The target is nicotinamide-nucleotide amidase from Actinomycetes. The site spans its first and last helices and the neighbouring strands, and the binder is a nanobody.

Target sequence: MTESDQGAIDWVALLADIALAGGLRVAVAESLTSGLVASAVGAGPEAEDWFAGAIVAYQSSVKERLLGVEPGIDPVSGECAEQLAAGALRVMRADVAVSTTGVGGPDPQDDHPAGTVYLGWAMDGAHGHRALRLNGDPEHILSQTVTEAVRLLLDASVKL

Starting nanobody: QVQLVESGGGMVQPGGSLRLSCAASGFEDDDEFDSWVRRAPGKGPEWVSTIIQEPDYISYADSVKGRFTISRDNAKNTLYLQMNSLKPEDTALYYCARFSIDPDNPIEDHWGQGTQVTVSS

Backbone model:
């Protein structure tokens, strides 16, 4: 199985199919990825029918005020990722939401090495996160984060 | 010890039929979905079909709708692709893939080695 074969699955197209079939609204909250997940998801088929929208929340005050993230939380943590996703779920009135936070590098941030990434997910009555340790330069880390976030959206959406 | 093994490929004339099988072993069950992907000569990979059993969901690429049928026999842990009305453009190496459906756990994807389908006069 080559890397090009793994790229055969258009995760966004599959997400679109699942969301349309289930009548789901999907939302995203982004720190680290700064709108790259929204760009990928929004390019999906018939996105206006299932993609509720995204919030880019880079500053802590925006995370706290808009998405309800706990003041003083470590932004590079599973807990922050979960709260970001829960906030997006609420604000967008979505059925499922995911979030991204972490360190793209090249330098570490607050004792977190580059490639430390957390993805949050949320839906009514359930939530969680994935912890990732990604390698490569900042561009590769961001690209991998986007793919993993879309995949997490799909995985959570299928469970609905 | 996890393994996916495709079979059932071969040569067939246009308009013919083949049934591909993908035997799965070593998997823990039920929170996964399966797909068929193909790679034609000189082209990149192309998604063919996906089946998810909970919730019930089956989807096909436009190029194969009405001609191909994906199915699964849970007792045999085997995925199938029934291919009817085959065309020369269906010539490809066909792979099965299994993807985990569990947002709480790390993503695990598994791929088979592929089975060749050749459609020619």
């Amino acid at each position: 199985m080559t890397e090009s074969d793994q790229g055969a699955i258009d995760w966004v197209a599959l997400l679109a199919d699942i969301a349309l079939a289930g009548g789901l609204r999907v939302a995203v909250a982004e720190s680290l990825t700064s709108g790259l997940v929204a760009s990928a998801v929004g390019a999906g088929p018939e996105a206006e029918d299932w993609f509720a929208g995204a919030i880019v929340a880079y500053q802590s005050s925006v995370k706290e005020r808009l998405l309800g993230v706990e003041p003083g939380i470590d932004p590079v943590s599973g807990e922050c990722a979960e709260q970001l996703a829960a906030g997006a779920l609420r604000v967008m009135r979505a059925d499922v939401a995911v979030s991204t936070t972490g360190v793209g590098g090249p330098d570490p941030q607050d004792d977190h090495p580059a490639g430390t990434v957390y993805l949050g997910w949320a839906m009514d009555g359930a939530h969680g996160h994935r912890a990732l340790r990604l390698n490569g330069d900042p561009e590769h880390i961001l690209s991998q984060t986007v793919t993993e976030a879309v995949r997490l959206l799909l995985d959570a959406s299928v469970k609905l | 010890q996890v393994q996916l093994v495709e079979s059932g490929g071969g040569m067939v004339q246009p308009g013919g039929s083949l049934r591909l099988s993908c035997a799965a072993s070593g998997f823990e069950d039920d929170d996964e979905f399966d797909s068929w992907v193909r790679r034609a000569p000189g082209k990149g990979p192309e998604w063919v079909s996906t089946i998810i059993q909970e919730p019930d969901y089956i989807s096909y690429a436009d190029s194969v709708k009405g001609r191909f049928t994906i199915s699964r026999d849970n007792a045999k842990n085997t995925l199938y692709l029934q291919m009817n009305s085959l065309k020369p453009e269906d010539t490809a190496l066909y792979y099965c893939a299994r993807f985990s459906i569990d947002p709480d756990n790390p993503i695990e994807d598994h791929w088979g080695q592929g089975t060749q389908v050749t459609v020619s006069s």

Residues are numbered sequentially along each chain, not by an antibody scheme. Every structure and outcome here is computed, with nothing measured in a laboratory.

In the binder's CDR3, Ile101 rests against target Asp155 and Val158, Pro103 nestles among target Trp121, Asp155, Ala156 and Lys159, and the Asn105 backbone hydrogen-bonds to target Arg130. Is complex formation favoured or disfavoured by I101F, P103L and N105R?

Strongly favoured, the prediction says. Phe101 meets target Asp155 and Lys159, Leu103 keeps proline's contacts, including a backbone hydrogen bond to Trp121, and Arg105 only grazes Arg130. Larger hydrophobic side chains may cover this patch better, though no single mutation can take the credit. This design becomes the parent sequence, the best so far and the base for further mutations.

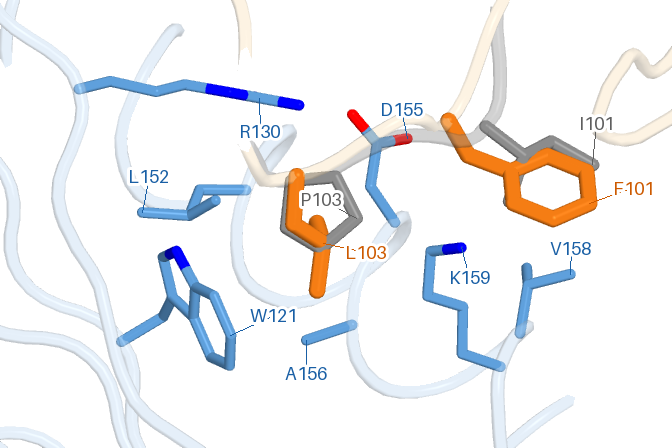
P103L and I101F near target Trp121, Asp155 and Lys159, with old side chains gray, new ones orange and target residues blue. In every panel, a dashed line is a polar contact in that particular model; the description keeps to bonds found in a majority of the models.

CDR3's Asp104 brushes target Trp121, and its Asp109 forms a salt bridge with target Arg151. If the binder carried D104N and D109F, would binding get stronger?

No, it is predicted to weaken greatly. Asn104 hydrogen-bonds to target Trp121 and the His129 backbone, while Phe109 lies against target Gln6, Trp11 and Arg151. Binder Ile107 loses target Arg130. The missing salt bridge probably outweighs the added contacts.

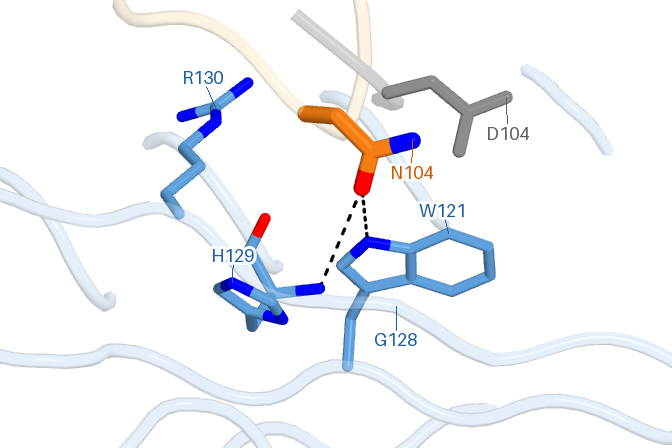
D104N beside target Trp121, His129 and Arg130.

In CDR2, Pro55 grazes target Val158, while Tyr57 touches target Ile18 and Ala21 and hydrogen-bonds to the Asp17 backbone. Binder Asp109 still pairs with Arg151. Is binding up, down or flat after P55I, Y57R and D109F?

Down, as modelled. Ile55 adds little, Arg57 forms a salt bridge with target Asp17, and Phe109 merely leans on Arg151. The new charge pair apparently cannot make up for the one removed.

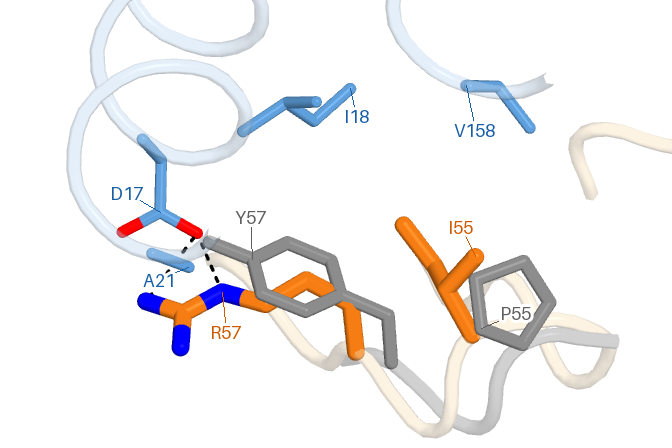
Y57R and P55I with target Asp17, Ile18, Ala21 and Val158.

CDR3's Ser100 has no lasting target contact, unlike the salt-bridged Asp109. Do S100G and D109W favour or disfavour the complex?

They heavily disfavour it in the prediction, which cannot place the binder reliably. There are no contacts to interpret, but a lost charge pair and a floppier loop are plausible causes.

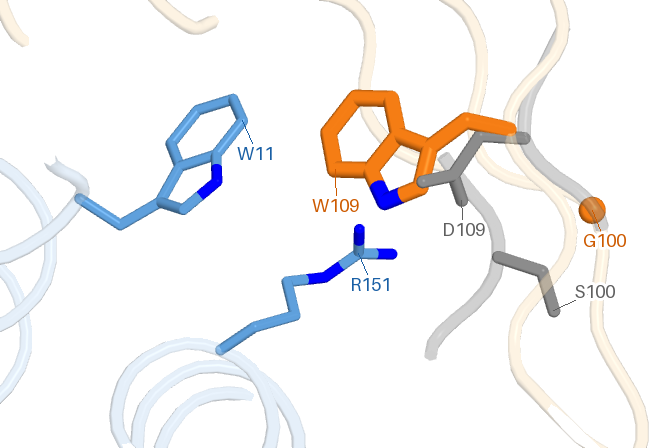
D109W and S100G, laid onto the parent's pose, near target Trp11 and Arg151.

CDR2's Ile52 touches target Val158, and binder Leu103 sits between target Trp121 and the last helix. Would I52H and L103I strengthen binding?

No, expected binding is far weaker, and no dependable arrangement emerges. Histidine brings polarity to a hydrophobic contact, and isoleucine branches closer to the backbone than leucine, so either could spoil the fit.

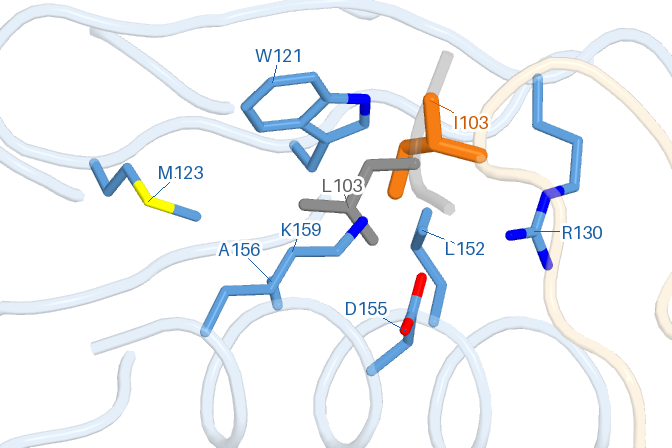
L103I among target Trp121, Asp155, Ala156 and Lys159.

CDR1's Ser35 skims target Trp11, binder Ser100 lacks a steady partner, and binder Leu103 occupies the Trp121 patch. Up, down or flat: binding after S35Y, S100R and L103E?

Far down, by computation, again without a trustworthy placement. Burying glutamate in a largely hydrophobic patch near target Asp155 could be costly, as could the extra bulk replacing the serines.

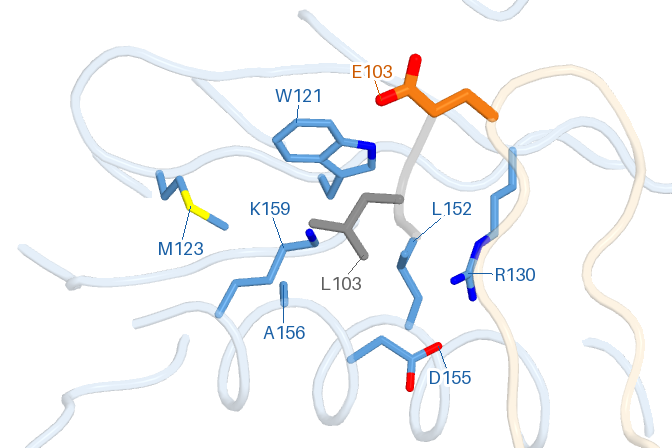
L103E, laid onto the parent's pose, with target Trp121, Asp155 and Ala156.

CDR1's Phe33 lightly touches target Leu14, Leu154 and Asp155, while CDR3's Ile107 lies against target Arg130 and Arg151. Is complex formation favoured or disfavoured by F33Y and I107S?

Favoured in the prediction, and both mutations join the parent sequence. Tyr33 settles against target Trp11 and Leu154, and both new residues hydrogen-bond to target Asp155. Binder Asp104 also gains a bond to the target's His129 backbone. Hydroxyl groups likely suit Asp155 because they can donate hydrogen bonds, which the old side chains cannot.

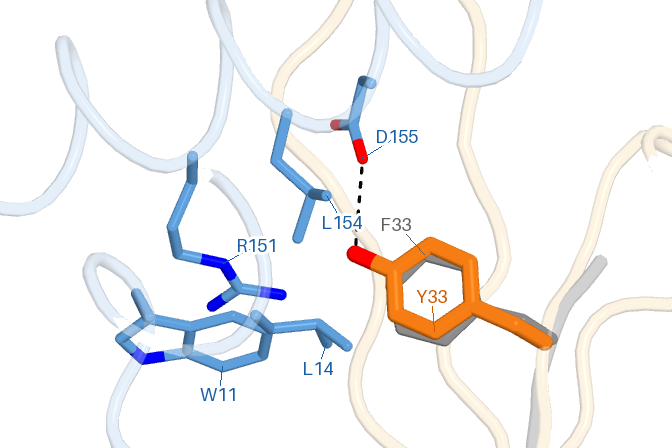
F33Y with target Trp11, Leu154 and Asp155.

Binder Tyr57 now hydrogen-bonds to target Asp17 and touches Ile18, while binder Leu103 holds its patch with backbone bonds to target Trp121 and Arg130. With Y57N and L103Q, would binding get stronger?

No, it is predicted to weaken sharply. Asn57 hardly reaches Ile18, and Gln103 stays on Trp121 but loses target Arg130 and Asp155. Although framework Trp47 picks up target Asp10, the polar amides probably pack less well than the residues they replace.

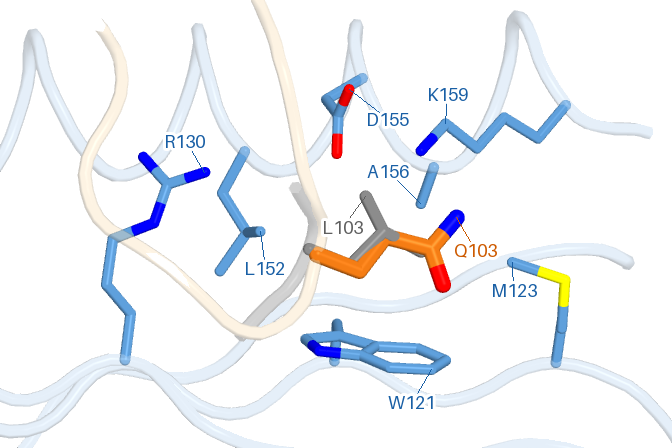
L103Q amid target Trp121, Arg130, Ala156 and Lys159.

Starting again from Tyr57 on target Asp17 and Ile18, and Leu103 on target Trp121, does binding go up, go down or stay flat with Y57H and L103Y?

Modelled binding goes far down. His57 keeps only Ile18. Tyr103 retains leucine's packing partners but loses the Arg130 bond, and binder Asp104 loses its hydrogen bonds to target Trp121 and His129. The large ring may push the loop out of position, though the loss of Asp17 could also matter.

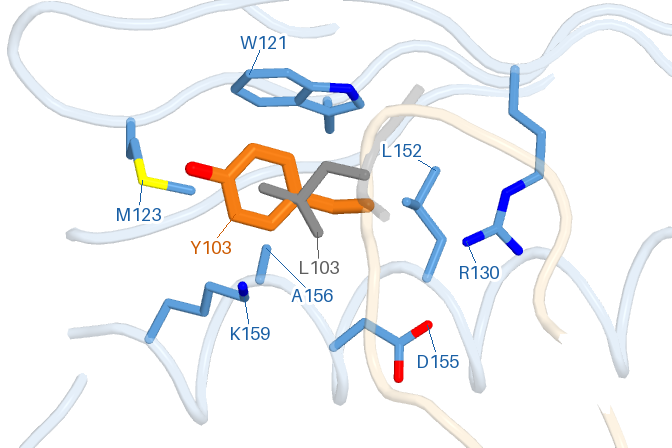
L103Y with target Trp121, Arg130 and Asp155.

CDR3's Phe99 rests on target Ile9 and Trp11, and Asp109 pairs with target Arg151. Do F99R and D109W favour or disfavour complex formation?

They disfavour it, as computed. Arg99 touches Trp11 and forms a salt bridge with target Asp155, but sits close to the positive Arg130 and Arg151. Trp109 contacts target Gln6, Ile9 and Trp11, hydrogen-bonding to Gln6. Repulsion and the loss of Asp109's charge seem to outweigh these gains.

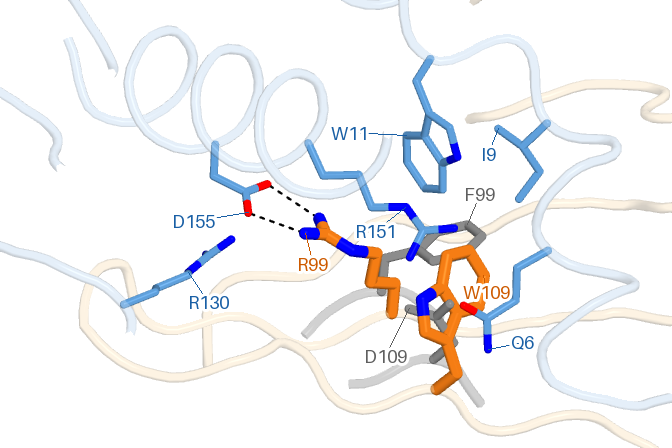
F99R and D109W near target Gln6, Trp11, Arg151 and Asp155.

CDR2's Thr50 sits against target Leu14, and Asp109 has its bridge to target Arg151. Would a binder carrying T50D and D109E bind more strongly?

No, predicted binding is much weaker. Asp50 scarcely meets Leu14, and Glu109 has no stable target contact. A carboxylate is a poor neighbour for leucine, and the salt bridge may depend on side-chain length as well as charge.

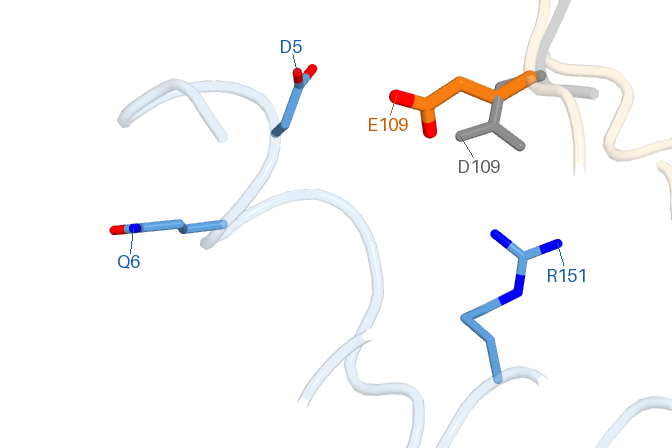
D109E with target Asp5, Gln6 and Arg151.

In CDR3, the Asp102 backbone hydrogen-bonds to target Arg130, and Ser107 to target Asp155. Up, down or flat: binding after D102N and S107G?

Flat in the prediction, so the parent sequence stays. Both bonds disappear, leaving Asn102 brushing Arg130 and Gly107 brushing target Arg130 and Arg151. Those bonds appear dispensable here.

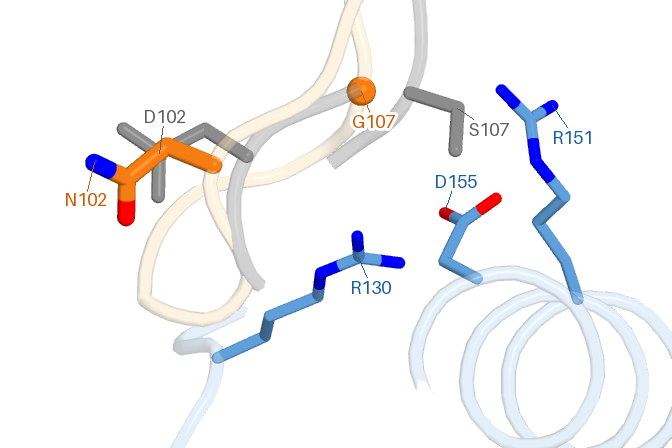
S107G and D102N beside target Arg130, Arg151 and Asp155.

Binder Ser35 now just reaches target Ile9, and Leu103 remains bonded to target Trp121 and Arg130. Is the complex favoured or disfavoured by S35L and L103I?

Strongly disfavoured, as modelled. Leu35 only skims target Trp11, while Ile103 loses both backbone bonds and its contact with target Asp155. Isoleucine's branching may distort the loop, consistent with the earlier L103I design, although neither tests it alone.

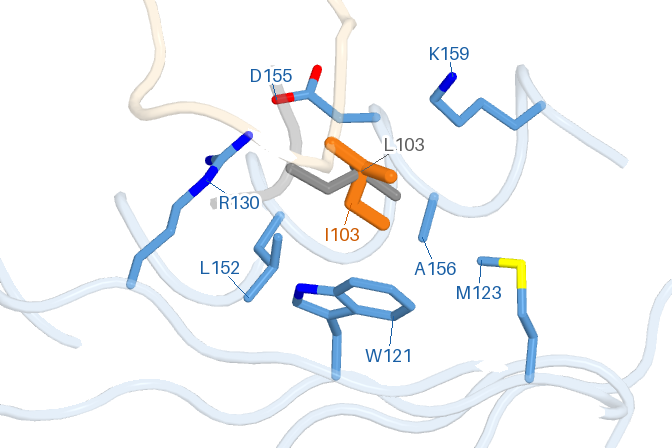
L103I with target Trp121, Arg130, Asp155 and Ala156.

Binder Tyr57 engages target Asp17 and Ile18, and Phe99 covers target Ile9 and Trp11. If the binder carried Y57R and F99H, would binding get stronger?

Yes, it is predicted to strengthen, and both mutations enter the parent sequence. Arg57 hydrogen-bonds to the backbone of target Val158 and Leu160, and His99 keeps Trp11. Binder Pro55 gains target Lys159 as Leu103 lets it go. Arginine may suit the exposed carbonyls where the last helix ends. The earlier decline with Y57R, where it pairs with Asp17 instead, may reflect different accompanying mutations and a different parent.

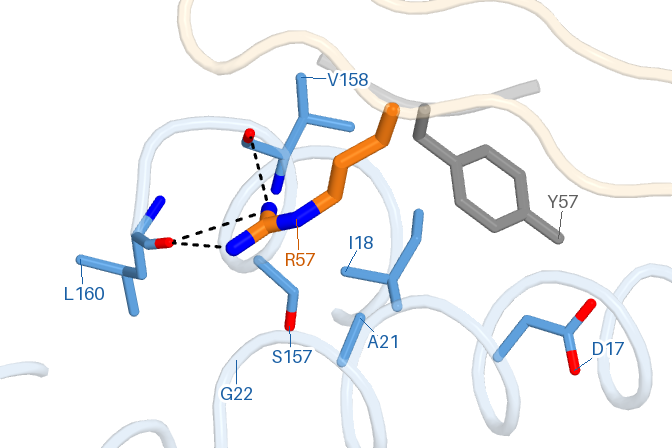
Y57R with target Asp17, Ile18, Val158 and Leu160.

Binder Asp104 hydrogen-bonds to target Trp121 and the His129 backbone, and Ser107 now leans on target Arg151. Is binding up, down or flat after D104N and S107P?

Computed binding is flat, and neither mutation is kept. Asn104 preserves those bonds, suggesting that they need no charge. Pro107 touches target Arg130 and Arg151, while binder Arg57 loses its bond to Val158.

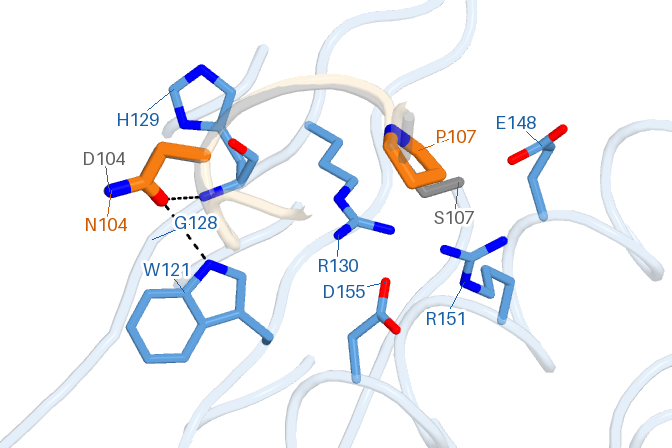
D104N and S107P near target Trp121, His129, Arg130 and Arg151.

The best design overall carries F33Y, Y57R, F99H, I101F, P103L, N105R and I107S. It is predicted to bind far better than the start, with a confidently modelled interface.

Final sequence: QVQLVESGGGMVQPGGSLRLSCAASGFEDDDEYDSWVRRAPGKGPEWVSTIIQEPDRISYADSVKGRFTISRDNAKNTLYLQMNSLKPEDTALYYCARHSFDLDRPSEDHWGQGTQVTVSS

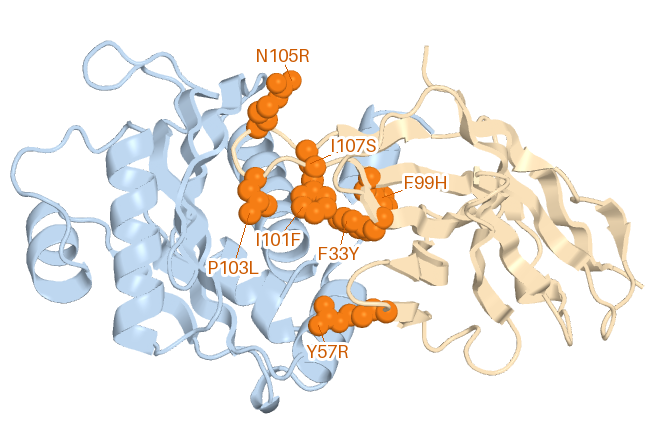
The whole final complex, with the target pale blue, the binder pale orange and side chains that differ from the start as orange spheres.

Because mutations always come in groups here, preferences at single positions are inferences. In CDR3, the predictions favour leucine at 103, fitted against target Trp121 with its backbone bonded to Trp121 and Arg130, and aspartate at 109, paired with target Arg151. They also favour phenylalanine at 101 along the last helix and a ring such as histidine at 99 against target Trp11. Elsewhere, they favour tyrosine at 33, bonding to target Arg151 and Asp155, and arginine at 57, reaching the end of the target chain. Binder Thr50 and Ile52, with framework Pro45, Trp47 and Trp111, cover the largely hydrophobic surface around the first helix, while framework Arg39 pairs with target Asp5.

Binder positions 102, 104 and 107 appear more tolerant. The predictions argue against replacing Leu103 with isoleucine, glutamine, glutamate or tyrosine, and against exchanging Asp109 for an aromatic residue or even glutamate. More tentatively, they disfavour bulk at 35, negative charge at 50, polarity at 52 and arginine at 99, beside the target's own arginines.